# Substitutions in a nanobody against a KaiC-like domain-containing protein

The target was a KaiC-like domain-containing protein from a Desulfurococcaceae archaeon.

Target sequence: MRVISDLRELMEVVYGRDVVLVVISRTGVPEARVLQKTLRRIEEKSRGLVTTVMFLSEELKNDTVTISLFFKGVEVVRQDGIFGNEKKDYEALKWTISSVLNSRGVETPF

Starting nanobody, numbered sequentially like the target: QVQLVESGGGLVQVGGSLRLSCVVSGSSFEFYTAGWYRQAPGKRREMVADINLLGQPNYAGSVKGRFTISRDNAKKTSYLQMNNVKPEDTGVYYCRLWRGGDYWGQGTQVTVSS

Backbone model:
Amino acid sequence: MRVISDLRELMEVVYGRDVVLVVISRTGVPEARVLQKTLRRIEEKSRGLVTTVMFLSEELKNDTVTISLFFKGVEVVRQDGIFGNEKKDYEALKWTISSVLNSRGVETPF
Amino acid sequence: QVQLVESGGGLVQVGGSLRLSCVVSGSSFEFYTAGWYRQAPGKRREMVADINLLGQPNYAGSVKGRFTISRDNAKKTSYLQMNNVKPEDTGVYYCRLWRGGDYWGQGTQVTVSS
């Protein structure tokens, strides 16, 4: 899991990896902190297939945590909000990632 | 306080072109998805186009190939270039800025004359 606050660095990761899961949040939001553990688990369970990013900025005006999934540099999923529960959030993200990858002929090791 | 101000609406002939602008103040525009929605009389508001923080656009099928969304982060502005307009493009066009929360402009009227 990478922690990033610069759009240029985010672009480098998104265009440099096949599957990138990005959590976008204002710095210090408690729900984003919960997602750090979830992101580490996703990266581990995907055996490195999914690169995870926590994109944090003090400049965002609201505390809503959002998620983007990028496949081969293209944003294919946008999600507003999270459950705020580690188990529910992990299962929802695992399902979303698997659905996207399976539809594109990519097997996931979940 | 976040404010969105649309401009560039007006009367345009079928087949003509129009450029809408949305200037954003009070936010870090560059971290948000910017979009354009429209509402014709008696219809629901519908998505026209959006552009994410990385500059990747999406379009409604009815405008693909005719409209182009773009953004200028330095000017905190999103643009909708409307080419080859049709009567069904008539409506109030709203800019939207979102990243979790929603911000909407007041709308600008576009009327396509036959």

Every structure and binding outcome described here was predicted by computation, and none was measured.

## 1. Thr33Tyr

Thr33Tyr was predicted to weaken binding relative to the starting design. Thr33, in the binder's CDR1, had only grazed target Arg78. Tyrosine offered a longer reach, but the variant could not be placed reliably on the target, so the cause was unclear. The starting design remained the running best.

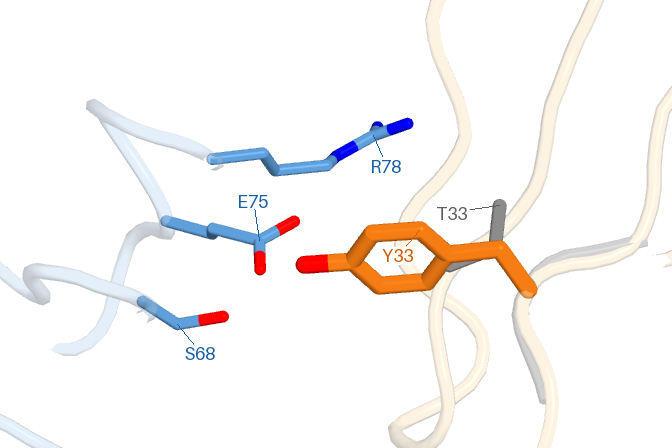
Thr33Tyr laid onto the earlier design's pose near target Ser68, Glu75 and Arg78, with the old side chain gray, the new one orange and target residues blue. Throughout, dashed lines are the polar contacts of just the one model drawn; some don't hold up in repeat predictions, and the text doesn't count them.

## 2. Asn52Ile

Predicted affinity was lower with Asn52Ile, which was discarded. The CDR2 asparagine had hydrogen-bonded to target Glu75, and no dependable pose emerged with isoleucine. A branched hydrocarbon cannot donate that bond and probably made a poor neighbor for the carboxylate.

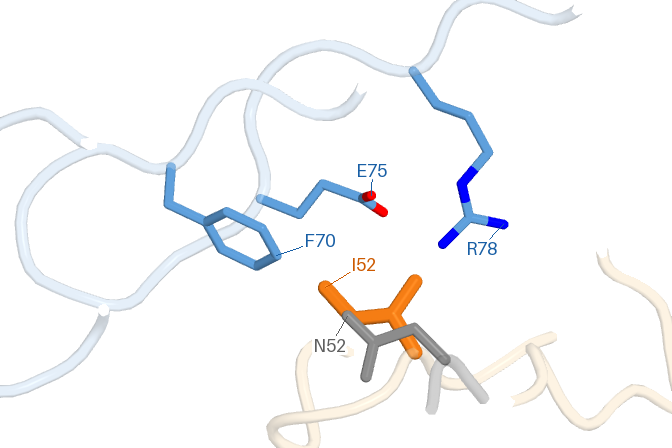
Asn52Ile beside target Phe70, Glu75 and Arg78.

## 3. Arg99Trp

Arg99Trp left predicted binding about the same and was not adopted. Like arginine, tryptophan at this CDR3 position packed against target Ile24 and Thr66, hydrogen-bonded to Thr66, and bonded through its backbone to Asn62. Binder Thr33 also gained packing and a hydrogen bond with target Arg78. The positive charge at position 99 appeared dispensable.

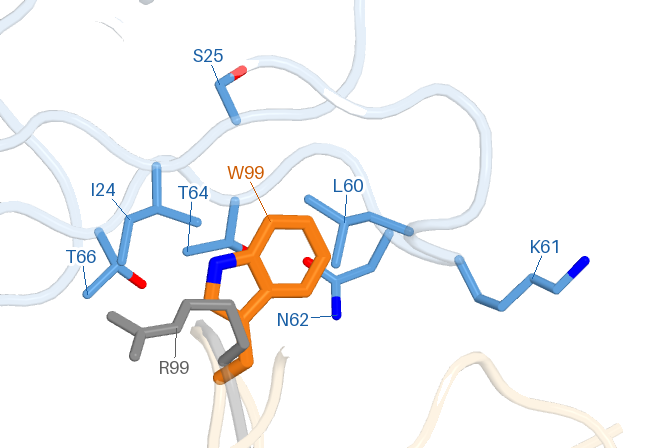
Arg99Trp among target Ile24, Leu60, Asn62 and Thr66.

## 4. Gln56Asn

The Gln56Asn variant scored below the running best and was dropped. Gln56, in CDR2, had hydrogen-bonded to target Tyr15 and to the backbone of Gly73 and Glu75. The variant's placement was uncertain, but asparagine carries the same amide on a side chain one methylene shorter, suggesting that reach mattered.

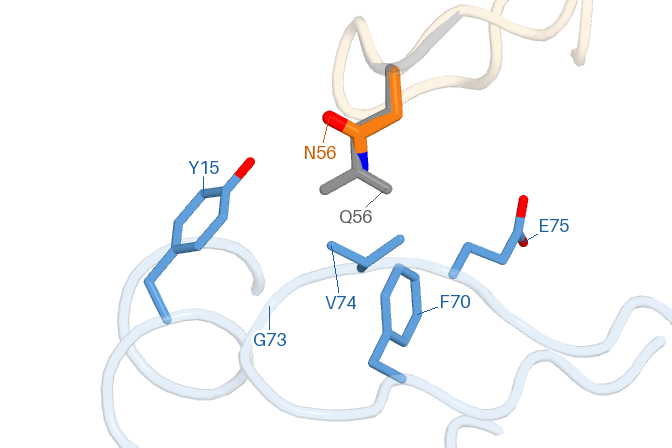
Gln56Asn laid onto the earlier design's pose near target Tyr15, Gly73 and Glu75.

## 5. Trp98Gln

Trp98Gln made little difference to predicted affinity and was not kept. The CDR3 tryptophan had rested against target Arg78 and Asp80, which glutamine only brushed. Binder Arg99 lost its packing on target Ile24 and its bond to Thr66, while it and binder Tyr103 gained hydrogen bonds to target Asn62. Either the ring contributed little or the new bonds compensated.

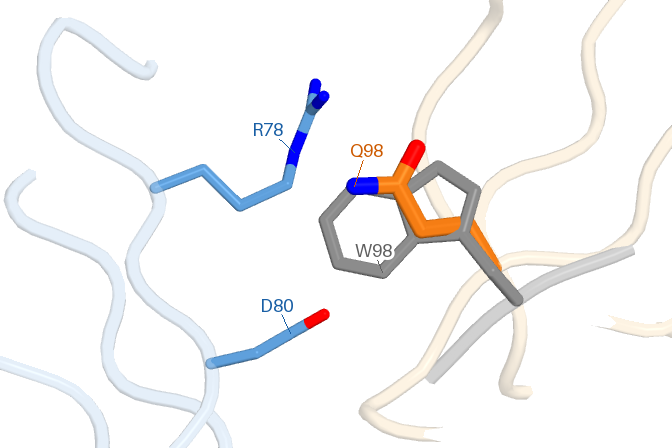
Trp98Gln beside target Arg78 and Asp80.

## 6. Tyr32Leu

With Tyr32Leu, predicted binding weakened, so tyrosine stayed. This CDR1 residue had hydrogen-bonded to the backbone of Lys61 in a target loop. Leucine lacks both the hydroxyl and the aromatic ring. Either loss could have mattered, and without a reliable pose they could not be distinguished.

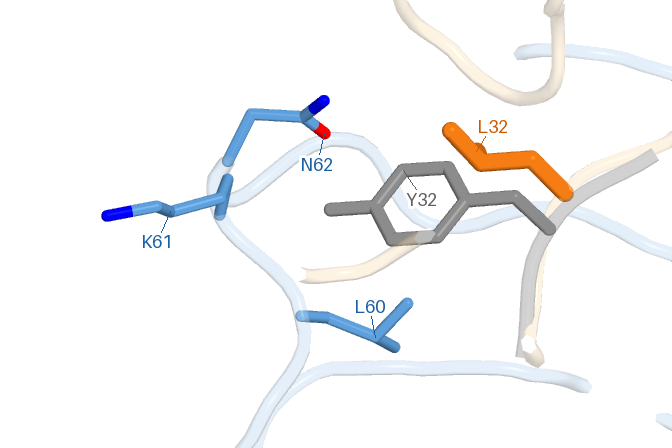
Tyr32Leu near target Leu60, Lys61 and Asn62.

## 7. Tyr32Pro/Gly101Asn/Tyr103Phe

Tyr32Pro/Gly101Asn/Tyr103Phe scored below the running best and was set aside. Proline removed the side chain that had bonded to the backbone of target Lys61, and may have constrained CDR1. In CDR3, Gly101 had lain loosely beside target Asn62 and Thr64, and Tyr103 beside Lys61 and Asn62. The complex was poorly defined, and no single substitution could be blamed.

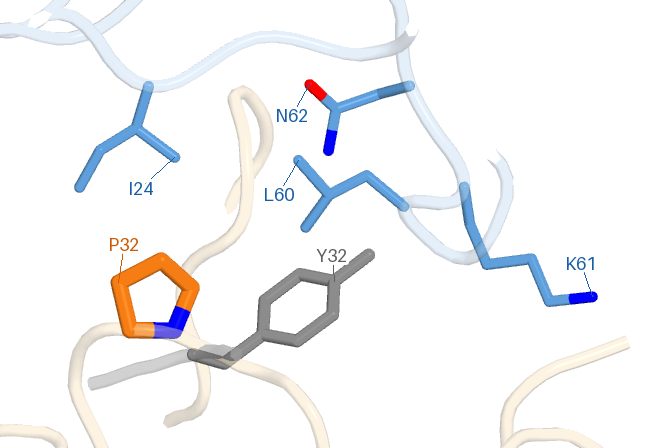
Tyr32Pro laid onto the earlier design's pose near target Ile24, Leu60, Lys61 and Asn62.

## 8. Ser28Asp/Tyr32Leu/Gly100Phe

Predicted affinity fell with Ser28Asp/Tyr32Leu/Gly100Phe, and the starting design was retained. Ser28 in CDR1 had hydrogen-bonded to the side chain and backbone of target Glu59, where aspartate risked repulsion. Gly100 in CDR3 had bonded through its backbone to target Asp80, and phenylalanine added considerable bulk there. Tyr32Leu had already been unfavorable alone. With no trustworthy pose, their shares remained unknown.

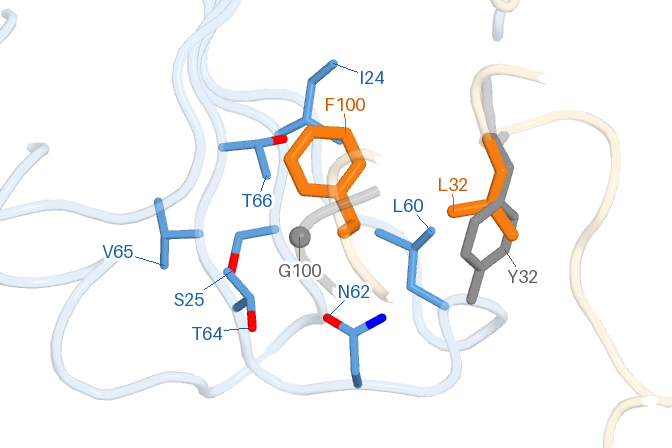
Gly100Phe and Tyr32Leu laid onto the earlier design's pose near target Ile24, Leu60, Asn62 and Thr66.

## 9. Arg99Met

Arg99Met was predicted to strengthen binding and became the running best. Methionine kept arginine's packing against target Ile24 and Thr66 and added Leu60, although the position lost its hydrogen bonds to Asn62 and Thr66. The backbone of binder Gly100 now bonded to target Thr66, while binder Trp98 stopped packing on target Arg78. A flexible, nonpolar side chain plausibly fitted this partly hydrophobic patch better than either charged arginine or bulky tryptophan.

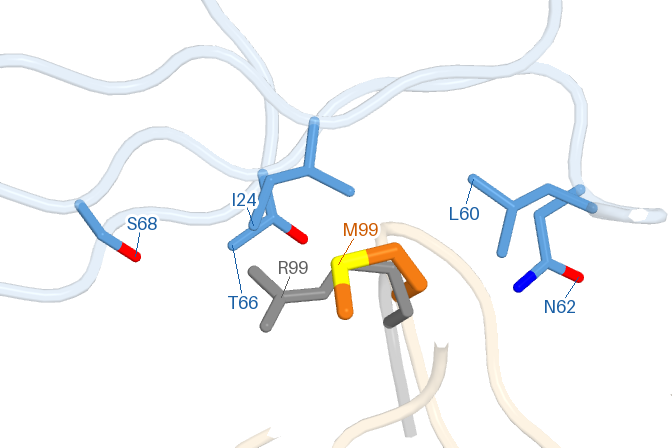
Arg99Met among target Ile24, Leu60, Asn62, Thr66 and Ser68.

## 10. Gly26Asp/Ser27Lys/Gly100Ala

Gly26Asp/Ser27Lys/Gly100Ala scored far below the Met99 design and was rejected. In CDR1, Gly26 had skimmed target Lys61 and Ser27 had lacked a consistent partner, while the Gly100 backbone in CDR3 had bonded to target Thr66. The variant introduced charges and replaced flexible glycines together. It yielded no reliable pose, leaving the source of the loss unresolved.

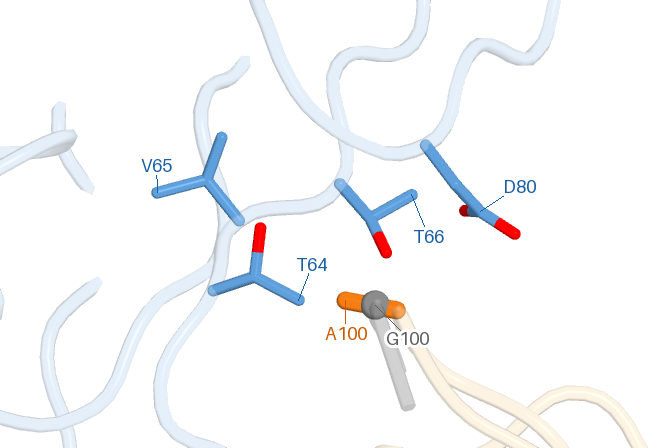
Gly100Ala near target Thr64, Val65, Thr66 and Asp80.

## 11. Asp50Asn

Asp50Asn was predicted to weaken binding greatly and was not carried forward. Asp50, in CDR2, had formed a salt bridge with Arg78 on a target strand. Asparagine is nearly the same size but neutral, and with it the binder had no well-defined placement. This pointed to the negative charge as an important anchor.

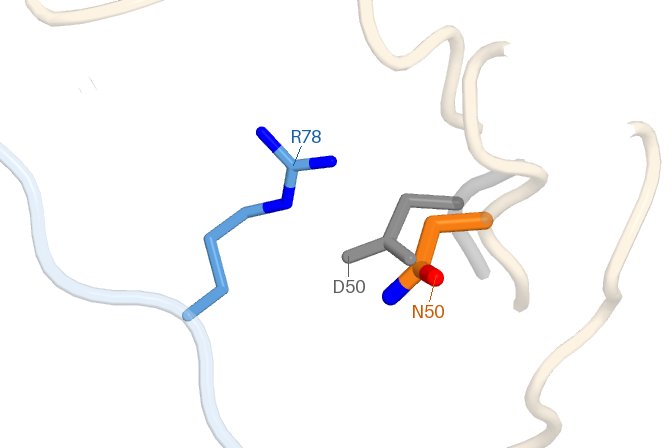
Asp50Asn beside target Arg78.

## 12. Thr33Tyr/Trp98Tyr/Gly100Ala

Predicted affinity was higher with Thr33Tyr/Trp98Tyr/Gly100Ala, which became the running best with Met99 retained. Where threonine had scarcely reached target Arg78, Tyr33 packed against Glu75 and Arg78 and hydrogen-bonded to Ser68 and Glu75. Tyr98 made only slight contact, like the tryptophan before it. Ala100 packed on target Leu60, and its backbone bonded to Asn62 instead of Thr66.

Binder Met99 took up a backbone bond to target Thr66 and exchanged packing on Ile24 for Arg78, while binder Tyr32 lost its bond to target Lys61. This variant alone could not apportion the gain. Since Thr33Tyr had been unfavorable in the starting design, its effect probably depended on the accompanying CDR3 residues.

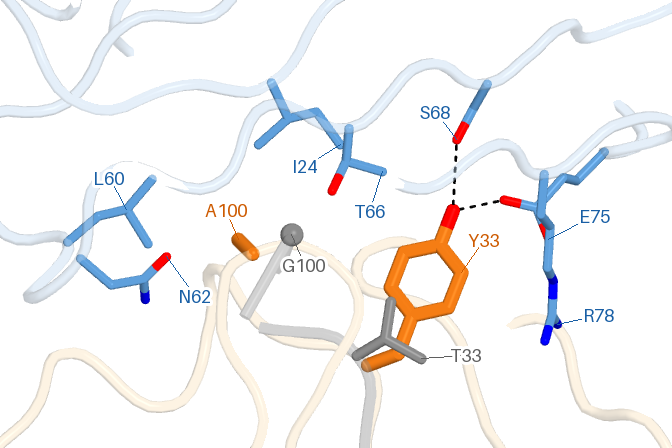
Gly100Ala and Thr33Tyr with target Leu60, Asn62, Thr66, Ser68, Glu75 and Arg78.

## 13. Phe31Asp

Phe31Asp sharply lowered predicted affinity and was discarded. The CDR1 phenylalanine had nestled against target Phe55, Glu59 and Leu60. No dependable pose was found with aspartate, which presumably both removed hydrophobic packing and brought a negative charge close to Glu59.

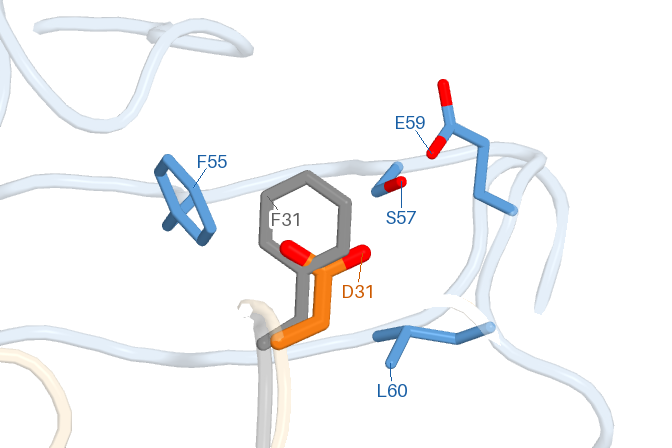
Phe31Asp laid onto the earlier design's pose near target Phe55, Ser57, Glu59 and Leu60.

## 14. Gly26Ser/Tyr33Arg/Gly101Ile

The Gly26Ser/Tyr33Arg/Gly101Ile variant scored far below the running best, which stood unchanged. Binder Gly26 had only brushed target Lys61, and Gly101 had done the same at Asn62 and Thr64. Arginine at position 33 removed the ring that engaged target Ser68, Glu75 and Arg78, and risked repelling Arg78. That was a plausible cause, but the pose was uncertain and the glycine replacements could also have contributed.

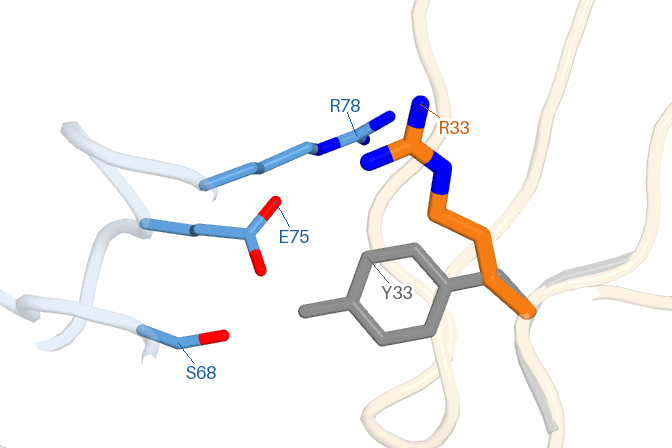
Tyr33Arg laid onto the earlier design's pose near target Ser68, Glu75 and Arg78.

## 15. Tyr33Thr

The reversion Tyr33Thr was predicted to weaken binding substantially, so tyrosine was kept. Threonine lost the hydrogen bonds to target Ser68 and Glu75 and the packing on Glu75 and Arg78, making only glancing contact with the arginine. Binder Met99 also lost its packing on Arg78, although binder Asn52 regained a bond to target Glu75. This substitution isolated Tyr33 as a major contributor in this background.

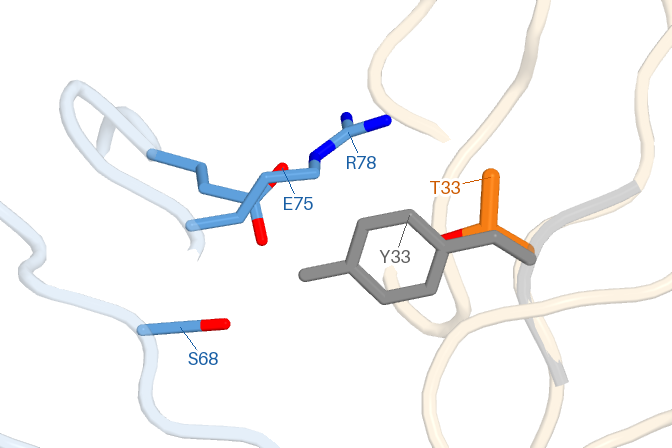
Tyr33Thr facing target Ser68, Glu75 and Arg78.

## 16. Tyr33Asn

Predicted affinity was much lower with Tyr33Asn, and it was not adopted. Asparagine gave up tyrosine's contacts and merely grazed target Thr66 and Arg78. Binder Met99 and Ala100 lost their backbone bonds to the target, and Met99 its packing on Arg78. Binder Tyr32, Asn52 and Tyr98 gained hydrogen bonds to target Lys61, Glu75 and Arg78, respectively, without making up the difference. Polarity alone apparently could not replace tyrosine's length and flat surface.

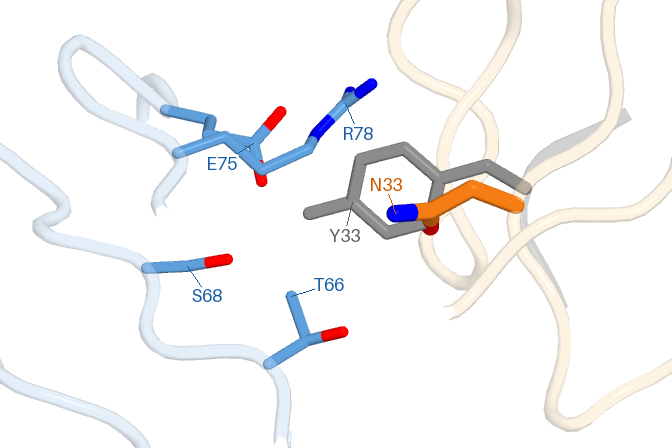
Tyr33Asn near target Thr66, Ser68, Glu75 and Arg78.

## 17. Gly26Asp

Gly26Asp scored above the running best and replaced it. Like glycine, aspartate made only marginal contact with target Lys61, and the changes lay further along CDR1. Binder Ser27 gained a hydrogen bond to target Glu59, while Ser28 left that side chain to bond with Ser57 and pack on Leu60. Binder Glu30 no longer sat close to the like charge of target Glu59.

The benefit may therefore have come from repositioning the loop, perhaps aided by long-range attraction to Lys61. Gly26Asp and Gly100Ala were now both in the running best, which cast suspicion on Ser27Lys in variant 10, although that background had differed.

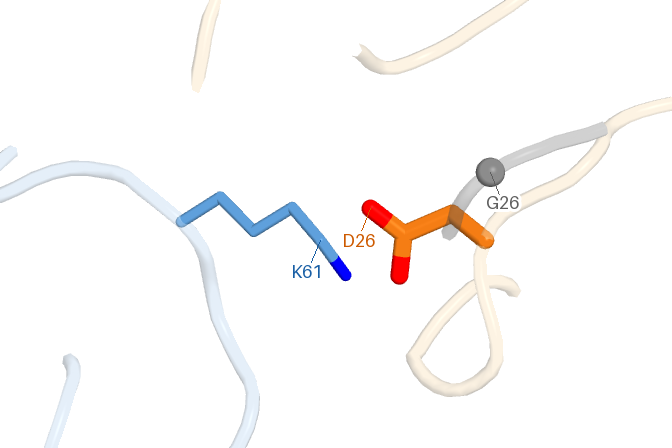
Gly26Asp near target Lys61.

## 18. Tyr103Phe

Tyr103Phe was predicted to weaken binding and was dropped. In the running best, this CDR3 tyrosine hydrogen-bonded to target Asn62, whereas phenylalanine only skirted Lys61 and Asn62. Binder Ser28 traded its bond to target Ser57 for packing on Glu59, and binder Glu30 and Asn52 lost packing on target Leu7 and Glu75, respectively. Because only a hydroxyl had been removed, its bond probably helped steady the wider interface.

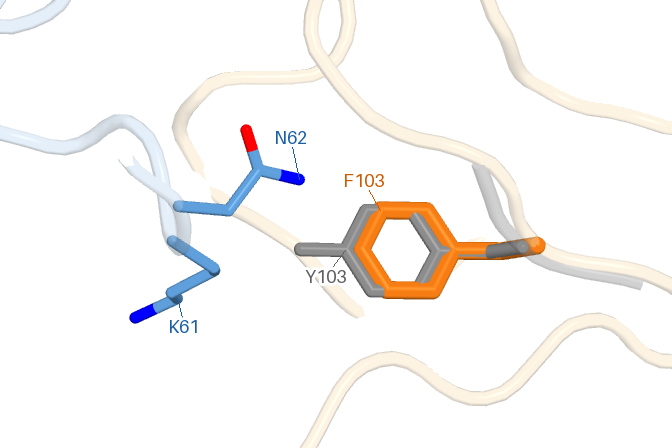
Tyr103Phe beside target Lys61 and Asn62.

## 19. Tyr33Thr

In the Asp26 background, Tyr33Thr gave far lower predicted affinity, and the running best was retained. Threonine again lost tyrosine's hold on target Ser68, Glu75 and Arg78, barely reaching the arginine. Binder Ser27 and Ser28 also lost the contacts gained with Asp26. New packing by binder Ser28 and Phe31 on target Glu59, and by binder Leu53 on target Leu7, did not compensate. The design evidently still depended on Tyr33.

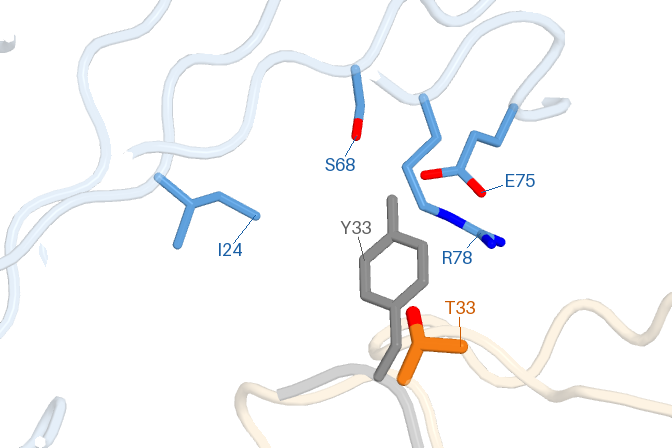
Tyr33Thr near target Ile24, Ser68, Glu75 and Arg78.

## The resulting design and the target's preferences

Variant 17 was the best overall, carrying Gly26Asp/Thr33Tyr/Trp98Tyr/Arg99Met/Gly100Ala. Its predicted affinity was far higher than that of the starting design, and its interface was modelled with confidence.

Final sequence: QVQLVESGGGLVQVGGSLRLSCVVSDSSFEFYYAGWYRQAPGKRREMVADINLLGQPNYAGSVKGRFTISRDNAKKTSYLQMNNVKPEDTGVYYCRLYMAGDYWGQGTQVTVSS

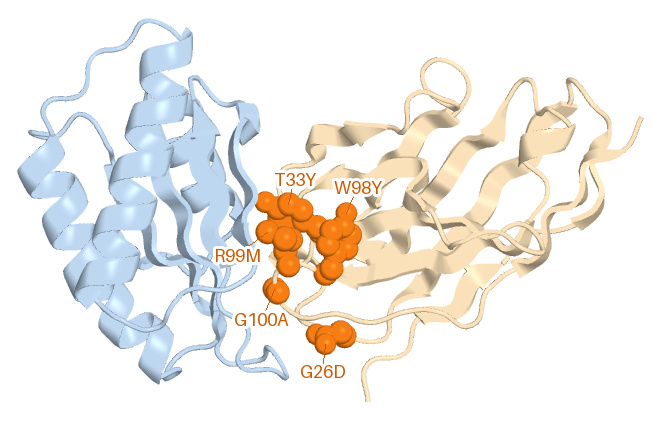
The whole final complex, with the target pale blue, the binder pale orange and side chains that differ from the start as orange spheres.

On the target strands bearing Ser68, Glu75 and Arg78, the predictions favored a negative charge at binder position 50 to pair with Arg78, and tyrosine at 33 to combine packing with hydrogen bonding. Tyrosine was favored only alongside the remodelled CDR3. There, flexible, nonpolar Met99 was preferred and ended against target Thr66, Arg78 and Gln79. Small Ala100 fitted beside target Leu60, although its contribution was never isolated, and position 98 seemed tolerant.

Around the target's Glu59 to Asn62 loop, the predictions favored aromatic Phe31 against target Phe55 and Leu60, tyrosine at 32, the Tyr103 hydroxyl for target Asn62, and aspartate at 26, which probably acted indirectly. In CDR2, they favored polar Asn52 beside target Glu75 and the full length of Gln56 to reach target Tyr15 and the nearby strand and loop backbone. Binder Leu53 covered target Ile24 and Phe55, and Leu54 covered Leu10, Val14 and Phe70, but neither was varied.

The predictions disfavored neutralizing Asp50, placing an acid at 31, shortening Gln56, putting isoleucine at 52 or leucine at 32, removing the Tyr103 hydroxyl, and exchanging an established Tyr33 for a small polar residue.